User: Which surface of the target does this nanobody cover? The target is the proposed lipoate regulatory protein YbeD from Sandaracinus amylolyticus.

Target: MIRAGARYDHLMSNARPTLTYPLEWEYRVIGADEADLRSAIVTVMGSRAHSVAEPRRSREGRWISLHVVLIVHTEQERDDLHRELVAHPAVRLVM

Starting nanobody: QVQLQESGGGLVQPGGSLRLSCAASGTTEPVPLMGWYRQAPGKERELVASIDLGGNTDYAESVEGRFTISRDNVKNTLYLQMNSLKPEDTAMYYCRDFITKSWGQGTQVTVSS

Computed backbone of the complex, before any changes:
């Protein structure tokens, strides 16, 4: 699932027919182990400038959510990164 | 609360150079991801360049090869070295903290003969 910050709310993707790249973007990457998630993010992001915000844990402590902020240069790059994150074994969910 | 203050703008001839600075205050920790935007009259604000703590950078295609973004994590200061300036680089340049979503007040760059 791809998210375009809070402004999109995933309900109105067609309300933004003209996105100008490069673009600030955020992924929420969810999994069981913080170290494995951070490694997955580093692997997928490669040499791209990015930041990982403070981790958030589920109420039971079983899940970790990491917010990844970066600049994406094209819609294809945005979608490819999402796909690579979703495909990584350490990653349970990408929002 | 991160506060951002730009400086270094001015009037320059085509082909000239300028170095912009952005001092970040209100925090002792280095800002994790920062960058520069610019806004020309009548246009939307556009990303120019960004840099993370590890030194990874991104550039808009229109400035790649001419502009260099850098940072000093001790001073918590962001720089933009602008070389081979063109009239189309004329804009108000804004510093941006991508994490807190903070903006500076901007510094004007005017490239004109």
């Amino acid at each position: 699932m791809i998210r375009a910050g809070a402004r999109y709310d995933h309900l109105m993707s067609n309300a933004r027919p003209t996105l100008t790249y490069p673009l600030e973007w955020e992924y929420r990457v969810i999994g069981a182990d913080e170290a494995d998630l951070r490694s997955a993010i580093v692997t997928v992001m490669g040499s791209r400038a990015h930041s990982v915000a403070e981790p958030r844990r589920s109420r039971e402590g079983r899940w970790i959510s990491l917010h990844v902020v970066l600049i994406v240069h094209t819609e294809q790059e945005r979608d490819d990164l999402h796909r690579e994150l979703v495909a990584h074994p350490a990653v349970r969910l990408v929002m | 609360q991160v506060q951002l203050q730009e400086s270094g703008g001015g009037l320059v001839q085509p082909g000239g150079s300028l170095r912009l600075s952005c001092a970040a205050s209100g925090t002792t920790e280095p800002v994790p991801l920062m960058g520069w935007y610019r806004q020309a009259p009548g246009k939307e604000r556009e990303l120019v360049a960004s840099i993370d703590l590890g030194g990874n950078t991104d550039y808009a295609e229109s400035v790649e090869g001419r502009f260099t973004i850098s940072r000093d994590n001790v001073k918590n200061t962001l720089y933009l070295q602008m070389n081979s300036l063109k009239p189309e680089d004329t804009a108000m340049y804004y510093c941006r903290d991508f994490i807190t979503k903070s903006w500076g007040q901007g510094t004007q760059v005017t490239v004109s003969s």

Reply: It covers the target's strand residues E24, V69 and I71, along with loop residues P22, S47 to S51, and H73. The patch offers nonpolar surface, an acidic side chain and hydrogen-bonding groups. Numbering is sequential along each chain, with no antibody scheme. All structures and binding effects here are a model's plausible estimates, not measurements.

User: What does D58Y/Y59F do in the binder's CDR2?

Reply: It is predicted to weaken binding greatly. Binder D58 rests against target H73 and hydrogen-bonds to it, while Y59 only grazes that histidine. The variant cannot be placed reliably, so its contacts are unknown. Losing the small, acidic D58 is the likelier cause, though the pair does not isolate it.

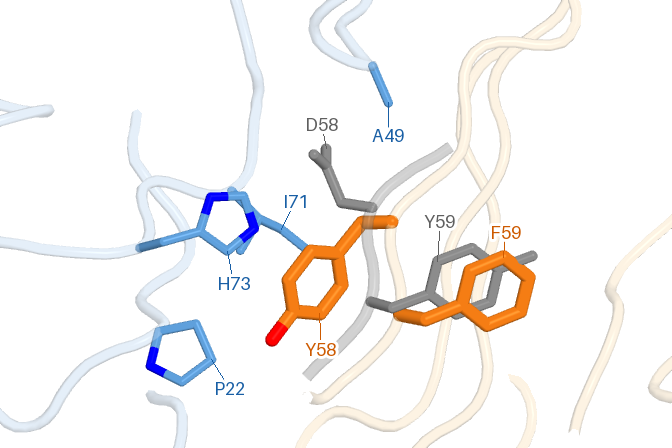
D58Y/Y59F near target P22, A49, I71 and H73, with old side chains gray, new ones orange and target residues blue. The close-ups each come from a single predicted structure, whose polar contacts are dashed; the description keeps to bonds found in a majority of the models.

User: What about Y59D/R96K?

Reply: This is computed to be highly unfavorable, with no dependable binding geometry. In the incumbent, the best design so far, R96 of CDR3 forms a salt bridge with target E24. Lysine keeps the charge but may lack arginine's reach and hydrogen-bonding pattern. Y59D could also contribute.

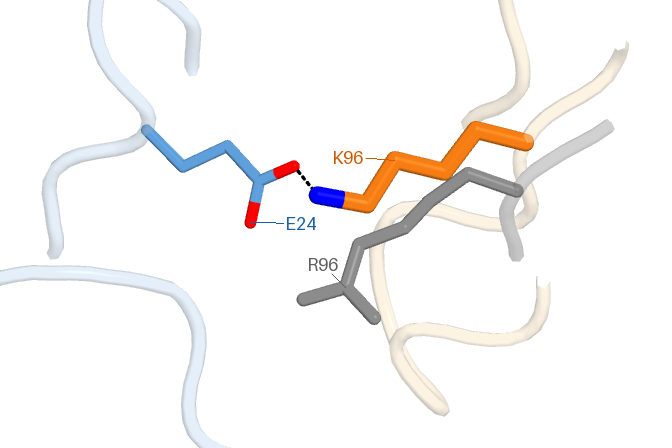
R96K beside target E24.

User: How does D52E/D58T fare?

Reply: It is expected to hurt badly. Binder D52 in CDR2 lies against target A49 and hydrogen-bonds to the backbone of H50. Glutamate may be too long for that bond, while threonine removes the carboxylate facing target H73. The variant's placement is too uncertain to check either idea.

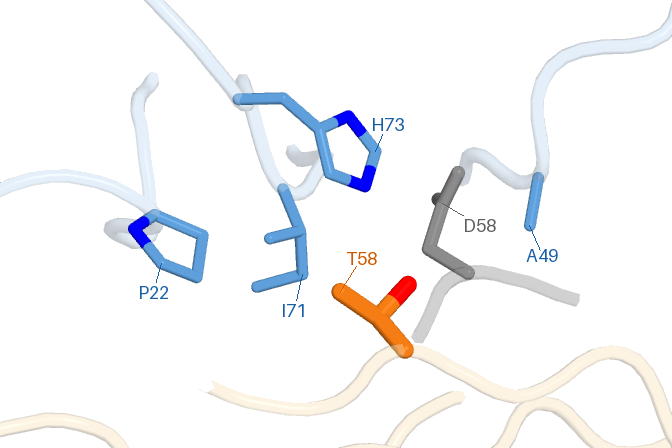
D58T with target P22, A49, I71 and H73.

User: And P32L/D58T?

Reply: Binding is predicted to weaken sharply, and no clear arrangement emerges. Binder P32 in CDR1 only brushes target S51, although proline may help shape the loop. D58T is again a suspect.

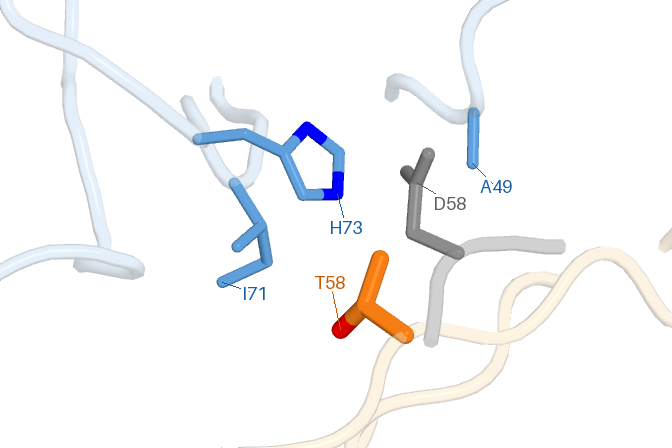
D58T near target A49, I71 and H73.

User: What happens with Y59L alone?

Reply: Predicted binding is essentially unchanged, so the starting design remains the incumbent. Leucine skims target H73 just as tyrosine does. The aromatic ring appears dispensable, which shifts suspicion toward D58Y and R96K in the earlier pairs.

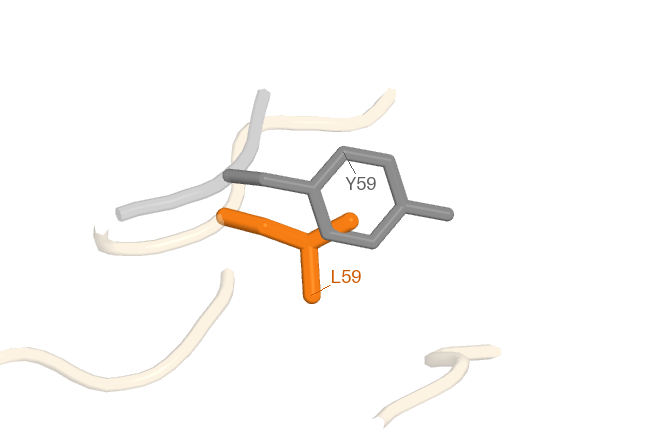
Y59L, with no target residue close enough to draw.

User: How about Y59N/R96S?

Reply: The pair is computed to be very unfavorable. The model finds no trustworthy complex, but a short, neutral serine could not reproduce the salt bridge to target E24, and that plausibly accounts for much of the loss.

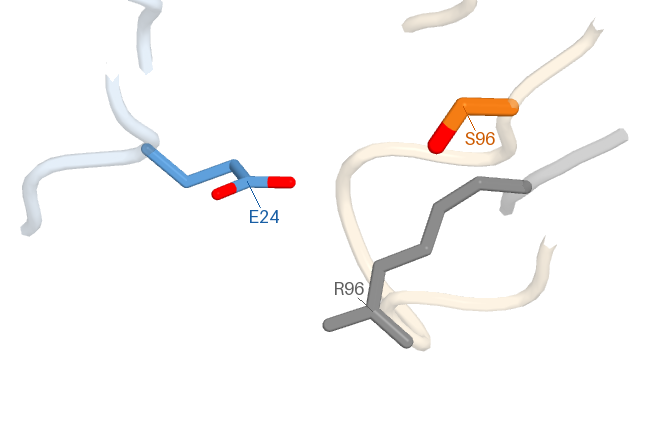
R96S beside target E24.

User: What does S50R/D58K do?

Reply: It is expected to hurt severely, leaving the binder's position unresolved. Binder S50 in CDR2 makes only glancing contact with target A49 and I71. Arginine may crowd that nonpolar spot, while lysine reverses the charge facing target H73.

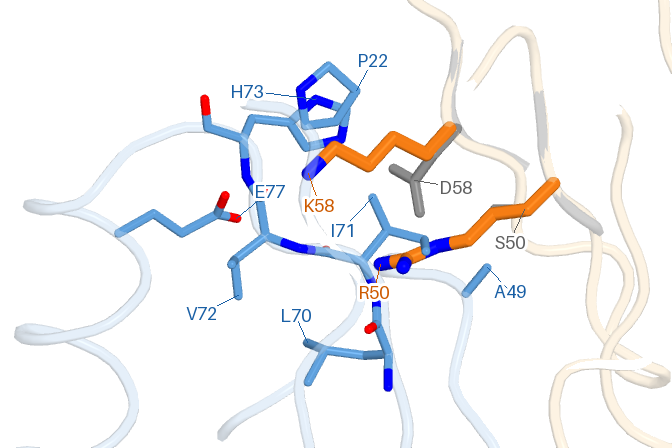
S50R/D58K overlaid on the incumbent's pose, near target A49, I71, H73 and E77.

User: And D58L by itself?

Reply: This single replacement is predicted to weaken binding greatly, with no reliable fit to the target. Leucine is branched like aspartate, but its side chain has no charge and cannot hydrogen-bond to target H73. The result suggests that filling the space is not enough at binder position 58.

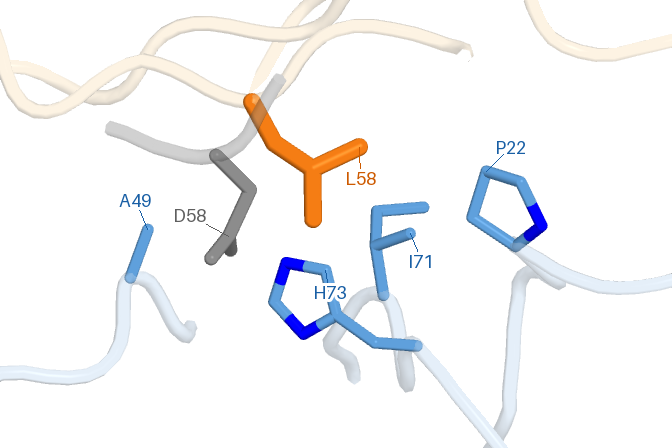
D58L with target P22, A49, I71 and H73.

User: What about Y59H/F98I?

Reply: It is computed to be favorable and becomes the incumbent. In CDR3, F98 lies against target E24 and I71, whereas I98 keeps only E24. Binder H59 gives up the faint contact with target H73. These contacts do not explain the gain. A smaller nonpolar residue might sit more comfortably beside the salt bridge, but neither replacement can be credited alone.

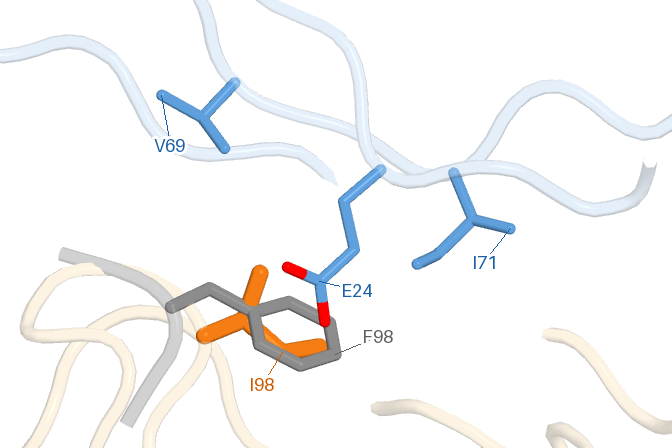
F98I near target E24, V69 and I71.

User: On that background, how does D58M/R96K fare?

Reply: It is expected to hurt a great deal. The incumbent's D58 leans on target H73, and its R96 both touches target E24 and pairs with its charge. The variant alters both sites and has no credible placement. Keeping a positive charge at 96 does not rescue this pair.

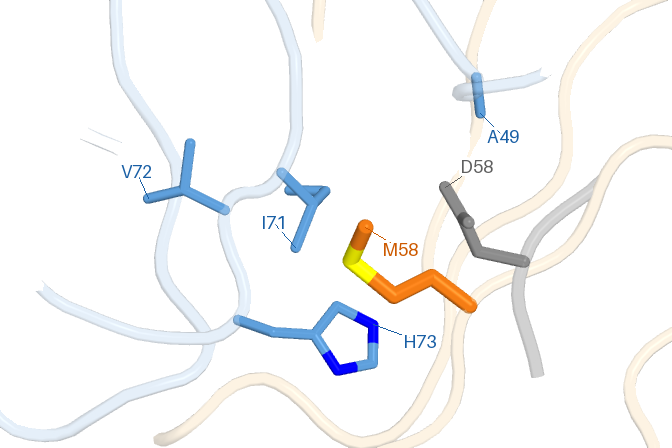
D58M with target A49, I71, V72 and H73.

User: And N56L/K101L?

Reply: Binding is predicted to weaken substantially. Binder N56 in CDR2 sits against target S47 and A49, while K101 in CDR3 just reaches target G5. Leucines may be poorly suited to these polar positions, though the new contacts cannot be assigned.

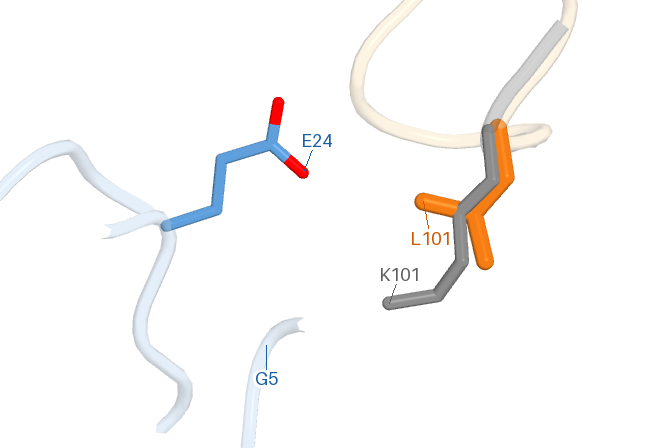
K101L overlaid on the incumbent's pose, near target G5 and E24.

User: What does R96Y/K101V do?

Reply: This variant is computed to be strongly unfavorable, and its orientation is uncertain. Both replacements remove positive charge from CDR3. Tyrosine offers bulk but no salt bridge to target E24, a likely part of the problem.

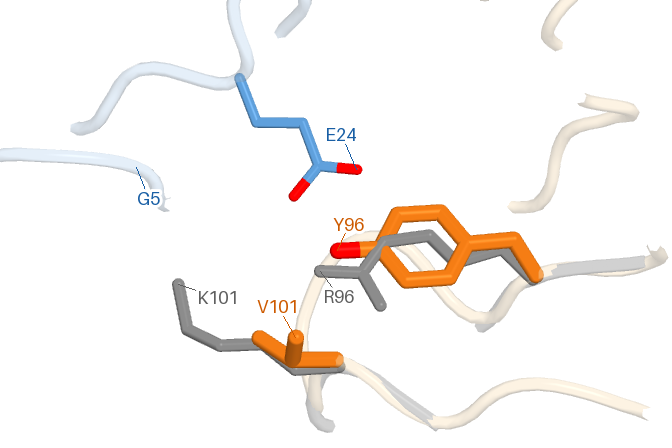
R96Y/K101V overlaid on the incumbent's pose, with target G5 and E24.

User: How about L33F in CDR1?

Reply: It is predicted to strengthen binding, and it joins Y59H/F98I in the incumbent. Leucine contacts target A49, H50, S51 and V69. Phenylalanine keeps these and also reaches target L70. Its broad ring probably covers the meeting of loop and strand more fully.

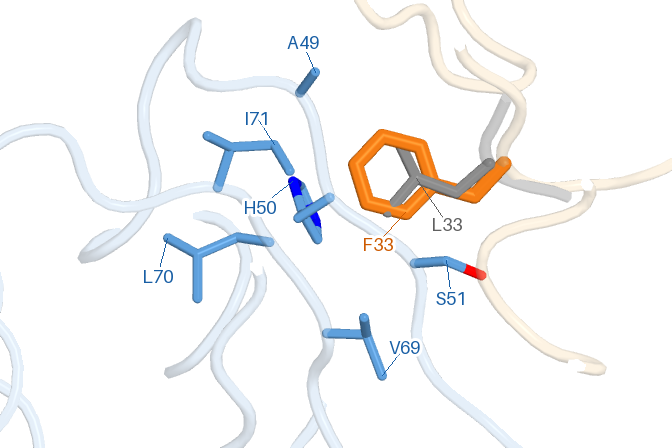
L33F among target A49, H50, S51, V69, L70 and I71.

User: What does P32L/D58T do with F33 present?

Reply: It is again expected to hurt badly. This time the complex can be modelled: binder L32 grazes target S51 as proline does, and T58 rests on target H73 as aspartate does. The contacts leave the loss unexplained, though the missing charge or a looser CDR1 could matter.

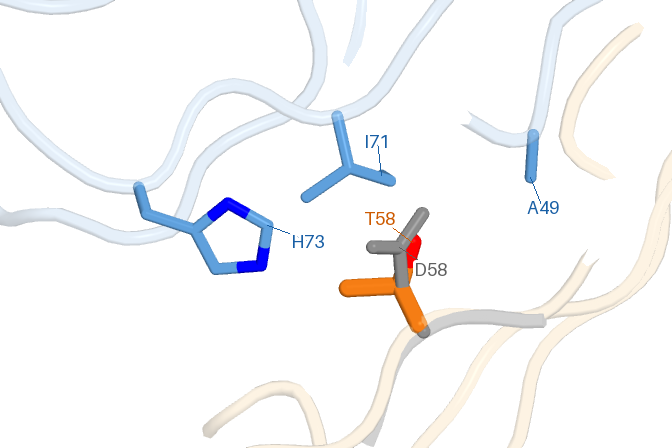
D58T beside target A49, I71 and H73.

User: And F33Q/R96N?

Reply: The combination is computed to be highly unfavorable, with no settled binding mode. Glutamine replaces the ring spanning target A49 to S51, V69 and L70, and asparagine removes the charge paired with target E24. Either loss could be costly.

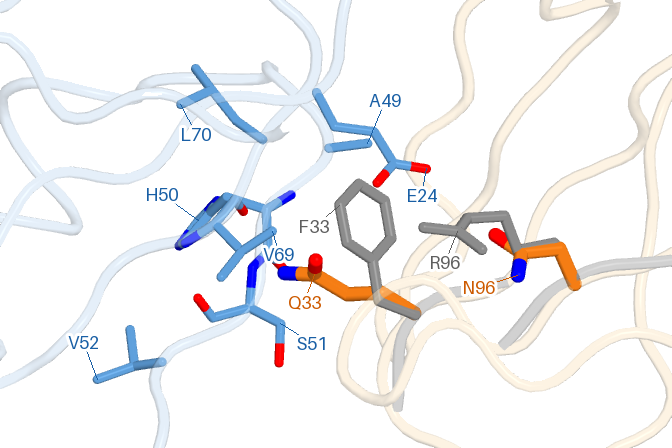
F33Q/R96N overlaid on the incumbent's pose, near target E24, A49 to V52, V69 and L70.

User: What about T57V/I98R?

Reply: It is predicted to weaken binding sharply. Binder T57 in CDR2 scarcely meets target A49, while I98 lies against target E24. Arginine near that acid might seem attractive, but it could crowd or repel binder R96. Without a reliable structure this remains a guess, and T57V may contribute.

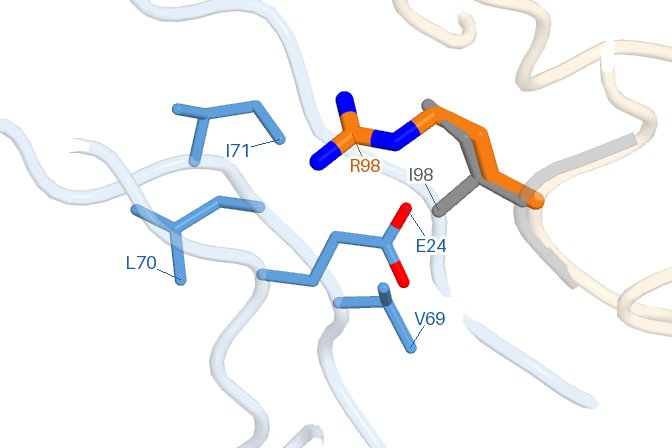
I98R overlaid on the incumbent's pose, near target E24, V69, L70 and I71.

User: How does M34F/G54N fare?

Reply: It is expected to help, and both replacements are kept. Neither binder position, 34 in CDR1 or 54 in CDR2, touches the target consistently before or after, so direct contacts offer no explanation. Changed internal packing or loop shape might support the nearby F33, D52 and N56.

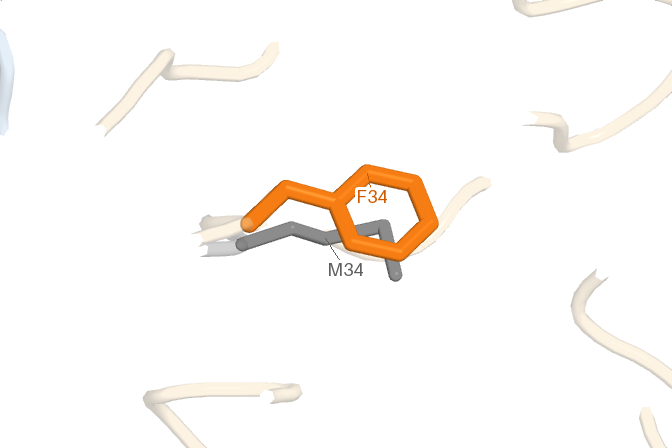
M34F, with no target residue close enough to draw.

User: Which design is best overall?

Reply: The one carrying L33F/M34F/G54N/Y59H/F98I, which together are predicted to strengthen binding greatly over the start.

Final nanobody: QVQLQESGGGLVQPGGSLRLSCAASGTTEPVPFFGWYRQAPGKERELVASIDLNGNTDHAESVEGRFTISRDNVKNTLYLQMNSLKPEDTAMYYCRDIITKSWGQGTQVTVSS

Its interface is modelled with confidence and includes the target's N-terminus. Binder E44 hydrogen-bonds to the backbone of target M1, and binder Y37, R45 and W103 lie against target I2.

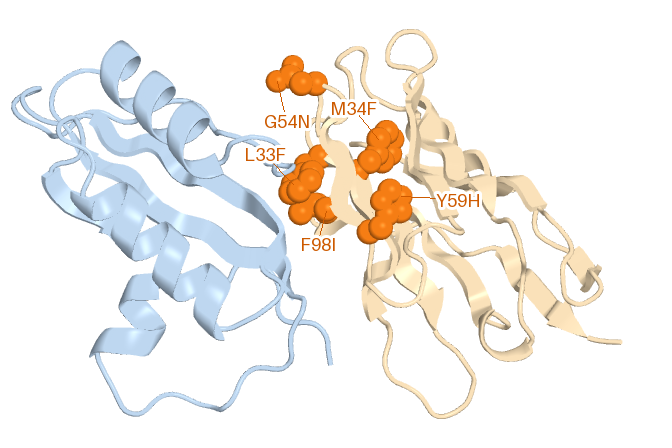
The whole final complex, with the target pale blue, the binder pale orange and side chains that differ from the start as orange spheres.

User: What does this target want from a binder?

Reply: The predictions favor nonpolar packing combined with specific polar contacts. For packing, they prefer phenylalanine to leucine at binder position 33, against target A49 to S51, V69 and L70. Binder L47 covers target P22 and I71, and I99 covers target S51 and V69, though neither is varied.

Among polar residues, they most clearly favor aspartate at 58, facing target H73. They also favor keeping R96 paired with target E24, which binder Y37 hydrogen-bonds as well, and D52 and N56 along the target's S47 to H50 loop. The evidence for R96, D52 and N56 comes only from paired replacements, as does that for I98, H59, F34 and N54. Position 59 accepts leucine or histidine.

The predictions argue against neutral or positive side chains at 58, and against the combinations that remove R96, lengthen D52, make 56 and 101 nonpolar, or put arginine at 50 or 98.